# A nanobody on a Bifidobacteriaceae toxin

The surface this nanobody covers combines a short helix, several strands and the loops around them, mixing hydrophobic side chains with charged ones. It belongs to a toxin from Bifidobacteriaceae, and the sequence shown may be only one domain of that protein.

Target: MDQYEEPIILPSALKHGVSENDILHAYRESRGPVYVNYDRDPPTIMYVGPGVSGAVWYEIGTARRRGFPQELIVHAMKARKGYLEKEGLK

Starting nanobody: QVQLVESGGGLVQAGGSLRLSCVVSGSVSSIEVAGWYRQAPGKQRELVAAIISTGKIYYVDSVKGRFTISKDNAKKTVYLQMNSLKPEDTADYFCNLLISTRYLESVWGQGTQVTVSS

All structures and all effects on binding described here are computed, not measured. Residues are numbered sequentially along each chain, not by an antibody scheme. Every replacement is in the binder, and each trial is compared with the reference, the best design up to that point.

## CDR1, CDR3 and the target's arginines

Problem (trial 1): What does V33->I do in CDR1?

Solution: The prediction is essentially unchanged, so the reference stays. V33 rests against target R65, while the longer isoleucine meets target L10 and L72. Trading one packing contact for another seems to bring no net benefit.

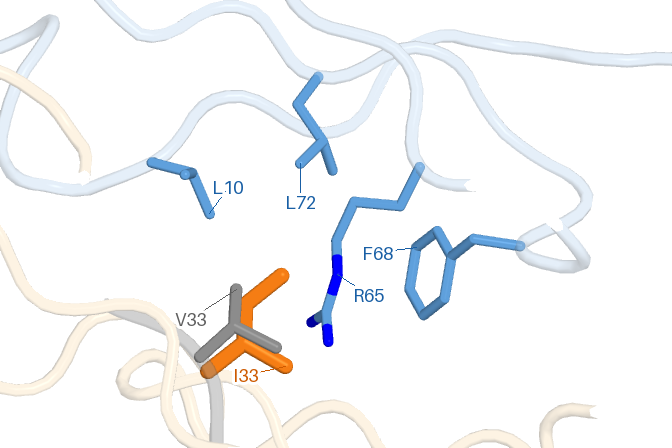
V33->I near target L10, R65, F68 and L72, with the old side chain gray, the new one orange and target residues blue. The close-ups each come from a single predicted structure, whose polar contacts are dashed; some don't hold up in repeat predictions, and the text doesn't count them.

Problem (trial 2): How does Y103->E fare in CDR3?

Solution: It brings a predicted gain and becomes the reference. Tyrosine simply packs against target R40. Glutamate keeps that packing, forms a salt bridge with the arginine and hydrogen-bonds to target N37 and T44. A carboxylate appears well suited to this cluster of hydrogen-bond donors.

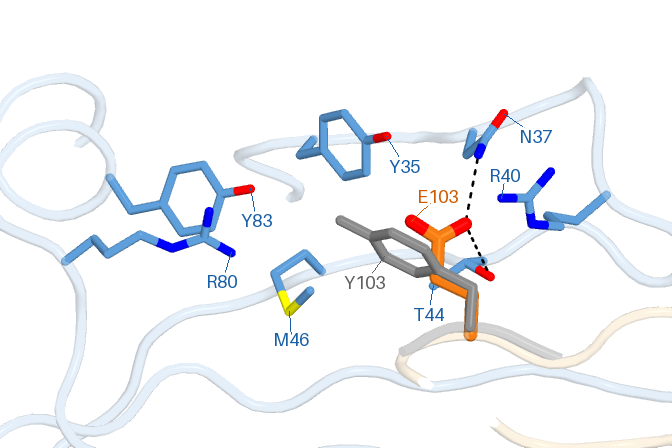
Y103->E among target Y35, N37, R40 and T44.

Problem (trial 3): What follows from A34->V/E103->Y?

Solution: A predicted loss follows, and the pair is dropped. Neither residue at CDR1 position 34 holds a steady contact with the target. Tyrosine at 103 lies against target R40 and T44 without the glutamate's salt bridge or hydrogen bonds. Undoing trial 2 is the likely cause, although the valine may contribute.

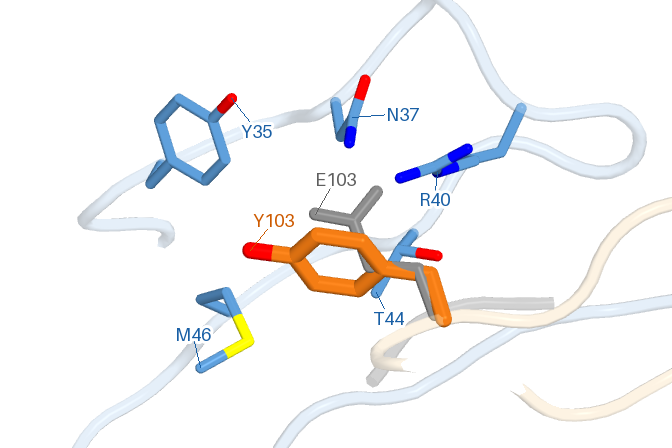
E103->Y with target Y35, N37, R40 and T44.

Problem (trial 4): What is the effect of S106->A, late in CDR3?

Solution: The result is a predicted loss, so serine stays. S106 hydrogen-bonds to target R65 and to the backbone of target D41. Alanine still packs on D41 and pairs with it backbone to backbone, but the R65 bond is gone, which suggests that the hydroxyl is useful.

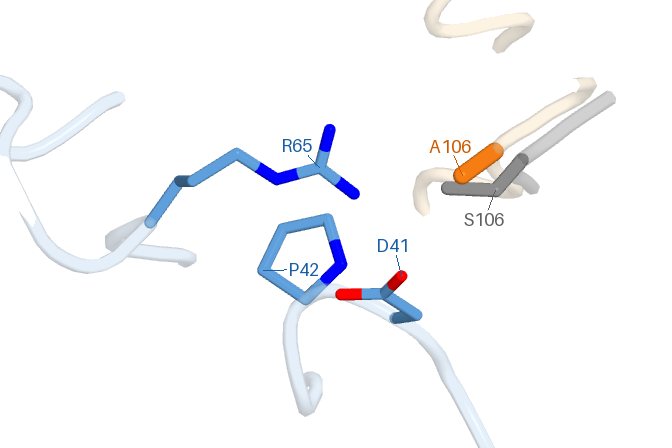
S106->A beside target D41, P42 and R65.

Problem (trial 5): How does CDR3 respond to S100->R/L104->P?

Solution: With a large predicted loss, and neither is kept. In the reference, S100 hydrogen-bonds to target S12, and L104 packs against target P42 and V74. The variant cannot be placed reliably on the target. Arginine adds positive charge near a basic surface and proline constrains the loop, so either could be responsible.

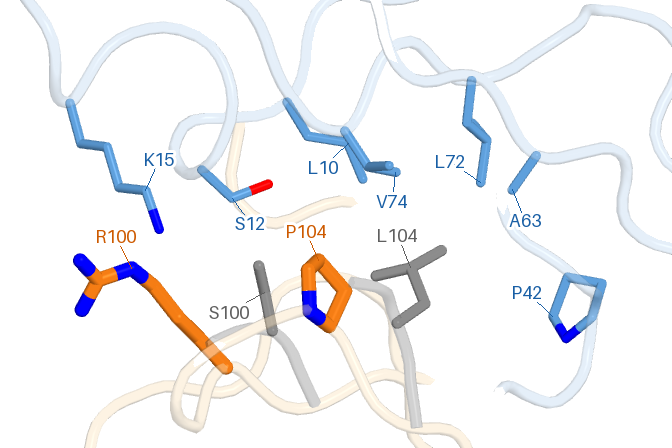
S100->R/L104->P with target S12, K15, P42 and V74.

Problem (trial 6): What comes of V33->S/S100->D?

Solution: This pair yields a predicted gain and joins E103 in the reference. V33, here packed against target F68, gives way to a serine that hydrogen-bonds to target R65 through both side chain and backbone. Position 100 exchanges its hydrogen bond to target S12 for a salt bridge with target R40. Both changes give an arginine a polar partner, but their contributions cannot be separated.

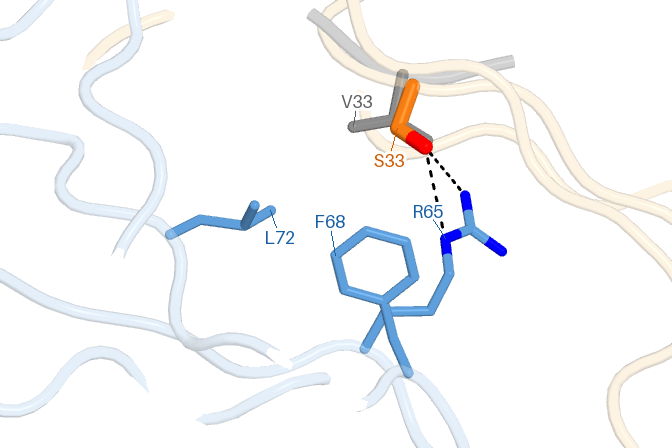
V33->S near target R65, F68 and L72.

## The hydrophobic patches and their rim

Problem (trial 7): What does L104->V do at target V74?

Solution: It gives a predicted loss, and leucine stays. Valine still contacts V74, but the neighbouring binder E103 no longer packs against target N37 and T44. The shorter, branched side chain may seat the loop differently, and new contacts from binder E32 to the target helix evidently do not compensate.

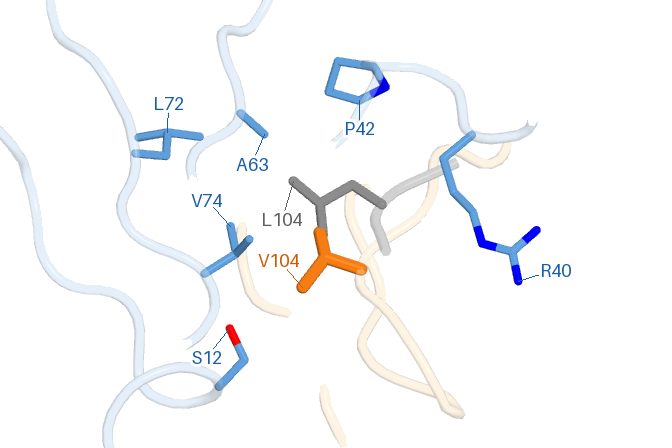
L104->V near target P42, A63, L72 and V74.

Problem (trial 8): How does I52->V fare in CDR2?

Solution: A loss is predicted, so the reference keeps isoleucine. Both residues pack against target I8 and F68, and valine also meets L72, so local contacts do not explain the result. Farther away, binder Y37 loses its hydrogen bond to the target R66 backbone and binder E103 lets go of target N37, hinting at a shifted fit.

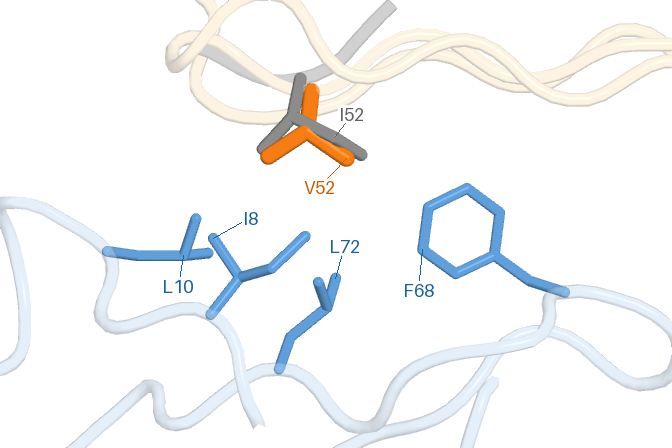
I52->V against target I8, L10, F68 and L72.

Problem (trial 9): What happens with N96->W/L104->Q in CDR3?

Solution: The pair produces a large predicted loss and is discarded. Beforehand, N96 hydrogen-bonds to target R65 and L104 covers target V74; afterwards, no dependable binding arrangement emerges. Tryptophan may crowd the arginine, and glutamine is a polar partner for a hydrophobic spot, but neither is tested alone.

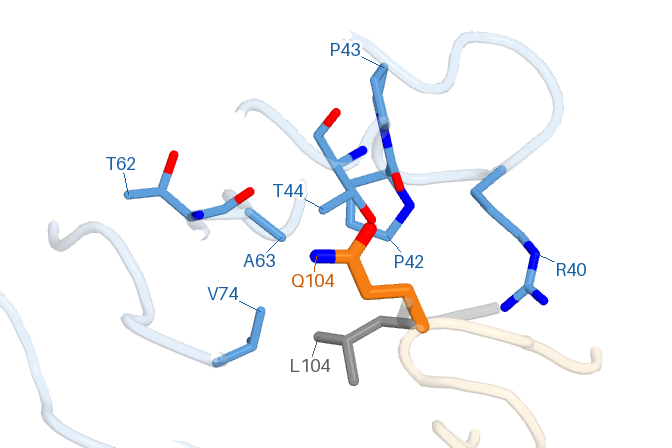
L104->Q, with the variant laid onto the earlier design's pose, near target P42, A63 and V74.

Problem (trial 10): What is the effect of T54->S in CDR2?

Solution: The predicted loss is large, and threonine remains. T54 only grazes target residues I8 to P11, and serine, lacking its methyl group, makes no lasting contact. Hydrogen bonds from binder Y37 to target R66 and from binder E103 to target N37 also disappear. Such light local contact does not readily explain the size of the effect.

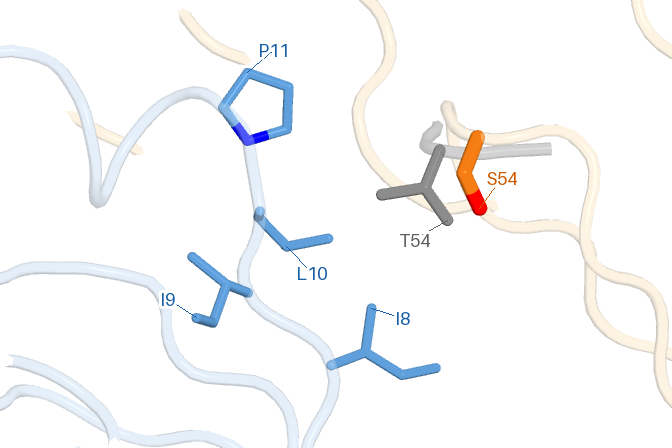
T54->S alongside target I8, I9, L10 and P11.

Problem (trial 11): What does T101->Q change in CDR3?

Solution: It leads to a predicted loss and is set aside. Threonine brushes S12 and K15 of the target helix, whereas the longer glutamine finds no steady partner. Binder E103 also loses its packing on target N37 and T44, so the compact threonine may help position the loop.

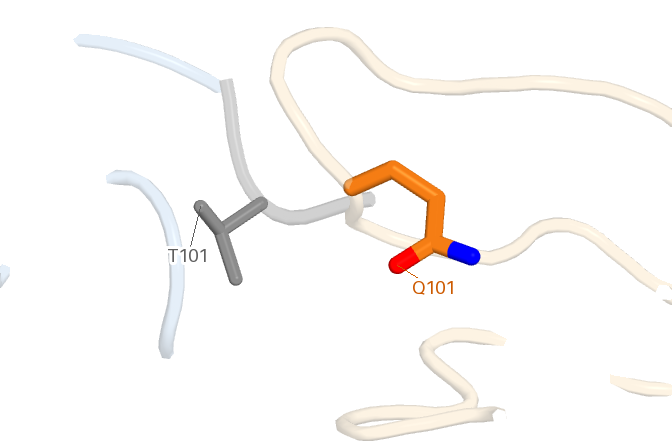
T101->Q, with the old binder laid onto the new pose and no target residue close enough to be drawn.

Problem (trial 12): How does R102->I/E103->L fare?

Solution: The outcome is a predicted loss, leaving the reference unchanged. Position 102 makes only glancing contacts with either residue. In this reference, E103 hydrogen-bonds to target Y35 and N37 and, through its backbone, to R40; leucine merely packs against target T44 and H75. Losing those bonds is a plausible cause, though the isoleucine may share responsibility.

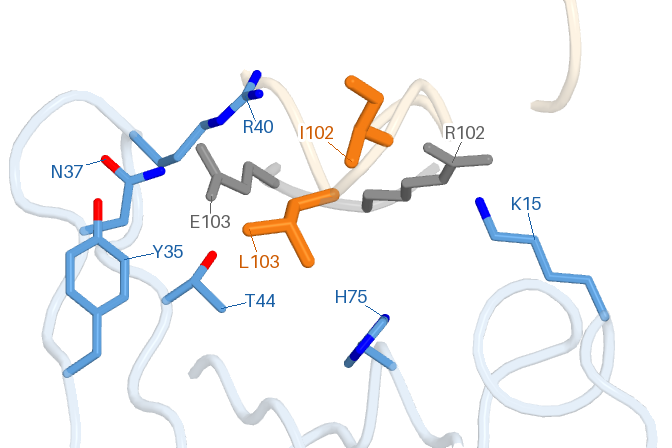
R102->I/E103->L among target Y35, N37, R40, T44 and H75.

Problem (trial 13): What results from I52->R/T54->S in CDR2?

Solution: A large predicted loss results, and both are rejected. The reference has I52 against target I8 and F68, with T54 skimming the nearby chain, but the variant's placement is too uncertain to assign contacts. Arginine seems ill suited to this hydrophobic patch, yet T54->S alone already gives a large predicted loss, so arginine's share is unknown.

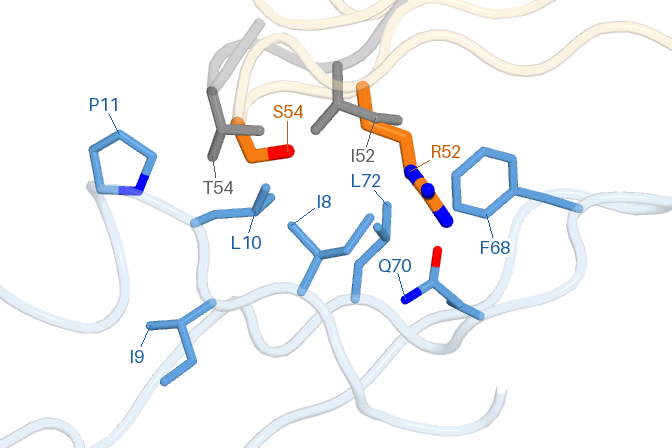
I52->R/T54->S, with the variant laid onto the earlier design's pose, near target I8, L10, P11 and F68.

## The loops around target R65 and R40

Problem (trial 14): What does A34->D do in CDR1?

Solution: It earns a predicted gain and is carried into the reference. Like alanine, aspartate is only marginally in contact with target R65, so direct contacts do not explain the gain. A negative charge near the arginine may help at a distance. Elsewhere, the backbone of binder N96 gains a hydrogen bond to R65, and binder E103 packs against target Y35.

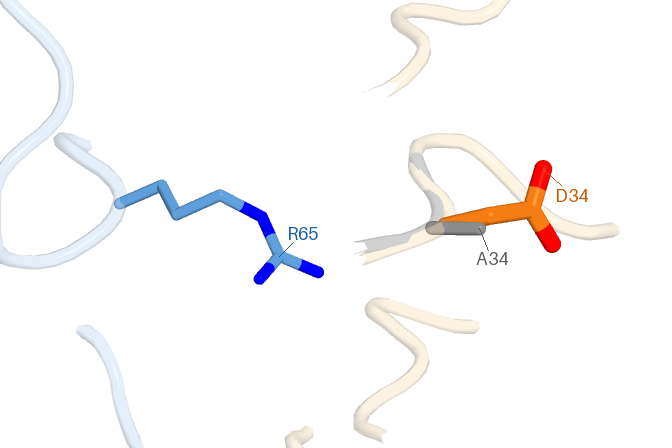
A34->D near target R65.

Problem (trial 15): How does L104->M compare with the reference?

Solution: It shows a large predicted loss and is not adopted. Methionine still packs on target V74, but binder D100 switches its salt bridge from target R40 to K15, and binder I52 and T101 lose their packing on target L72 and S12. Together with trial 7, this suggests that leucine's shape matters beyond its hydrophobicity.

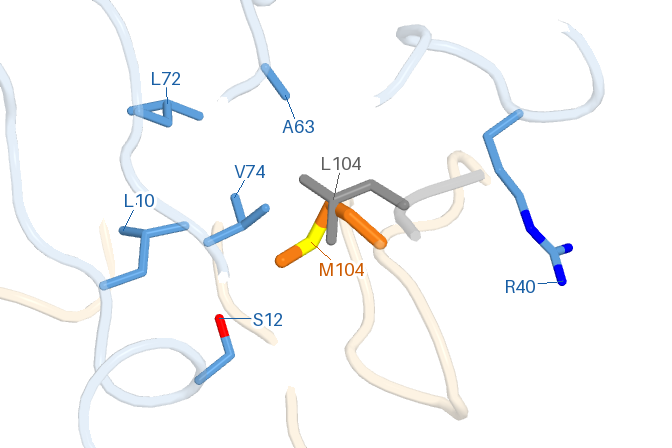
L104->M near target A63, L72 and V74.

Problem (trial 16): What follows from E103->G?

Solution: Here there is a predicted loss, so glutamate is retained. Its hydrogen bonds and packing around target Y35, N37, R40 and T44 shrink to a faint touch on R40, and binder D100 loses its salt bridge too. As with tyrosine and leucine, the missing carboxylate is a likely cause, and glycine may also loosen the loop.

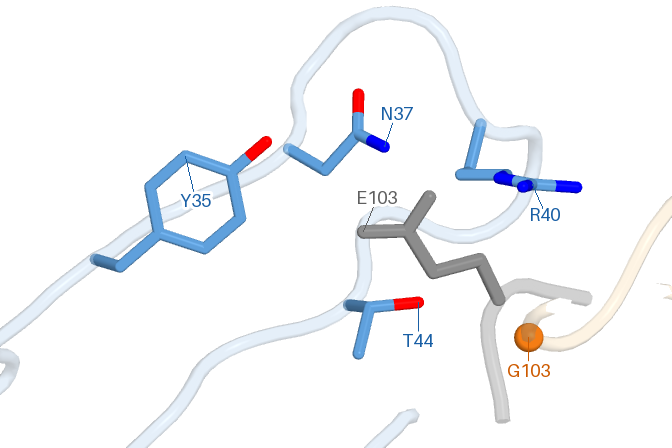
E103->G with target Y35, N37, R40 and T44.

Problem (trial 17): What does Y58->H do in CDR2?

Solution: There is no appreciable predicted change, and the reference keeps tyrosine. Both rings lie against target F68 and P69, suggesting that either flat side chain can serve here.

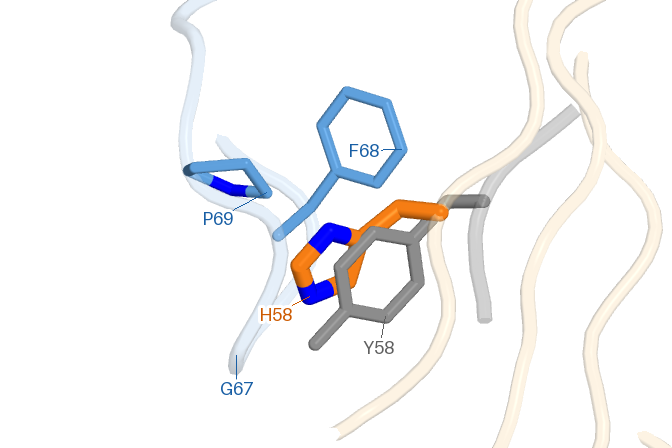
Y58->H beside target G67, F68 and P69.

Problem (trial 18): How does E105->D fare in CDR3?

Solution: The prediction is a large loss, and glutamate stays. Aspartate keeps the packing on target R40 and adds a hydrogen bond to the target D41 backbone. However, the R40 salt bridge passes from binder D100 to E103, and binder L98 and I52 come away from target P42 and L72. The shorter side chain may pull the loop into a poorer overall fit.

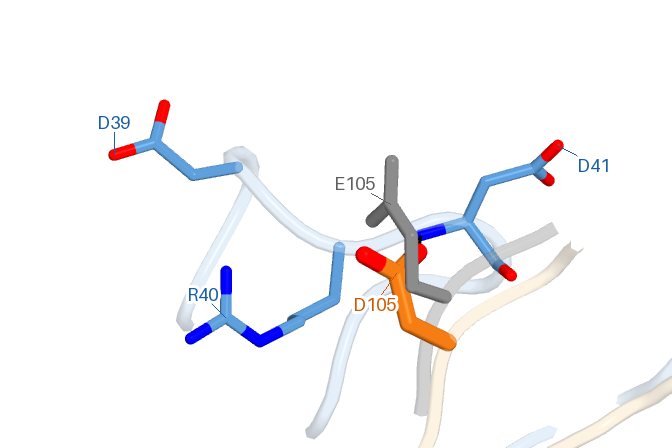
E105->D next to target D39, R40 and D41.

Problem (trial 19): What comes of R102->G/L104->V?

Solution: The combination brings a large predicted loss and is not kept. R102 packs against target H75, despite lying near the like-charged target R80, while glycine only grazes target K15. Valine maintains contact with target V74, but the salt bridge from binder D100 to target R40 is lost. Valine alone gives a predicted loss in trial 7, and glycine may deepen it, although the references differ.

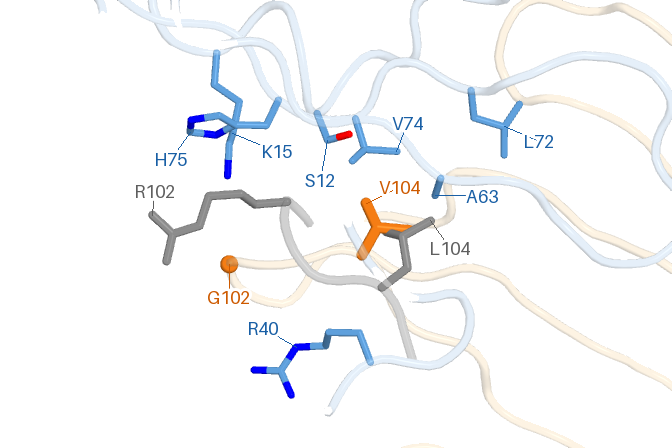
R102->G/L104->V with target K15, R40, V74 and H75.

## The whole interface

The best design is the one from trial 14. It carries V33->S/A34->D/S100->D/Y103->E and shows a large predicted gain over the start, with a confidently modelled interface.

Final nanobody: QVQLVESGGGLVQAGGSLRLSCVVSGSVSSIESDGWYRQAPGKQRELVAAIISTGKIYYVDSVKGRFTISKDNAKKTVYLQMNSLKPEDTADYFCNLLIDTRELESVWGQGTQVTVSS

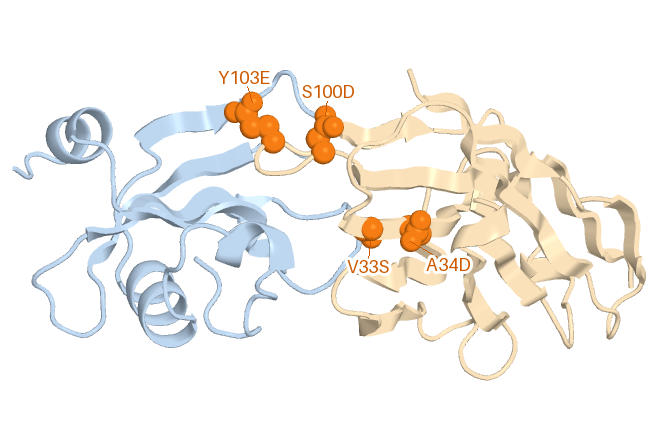
The final complex, with the target pale blue, the binder pale orange and side chains that differ from the start as orange spheres.

The predictions favor acidic and polar partners for the target's R40 and R65. Around R40, binder E103 bonds to target Y35 and N37, D100 supplies the salt bridge, E105 packs alongside and S106 holds target D41. Around R65, binder S33, Y37 and N96 provide hydrogen bonds, with D34 nearby. Support is most direct for E103, E105, S106 and D34, since S33 and D100 are tested only together.

On the hydrophobic patches, the predictions favor particular shapes: leucine at binder 104 for target V74, isoleucine at 52 for target I8, F68 and L72, and a ring at 58 for target F68 and P69. Threonine is preferred at binder 54 and 101, despite modest contacts.

By the same predictions, avoid removing the carboxylate at 103, and be wary of seemingly conservative replacements at 52, 54, 104 and 105, which can preserve a local contact while disturbing the fit elsewhere.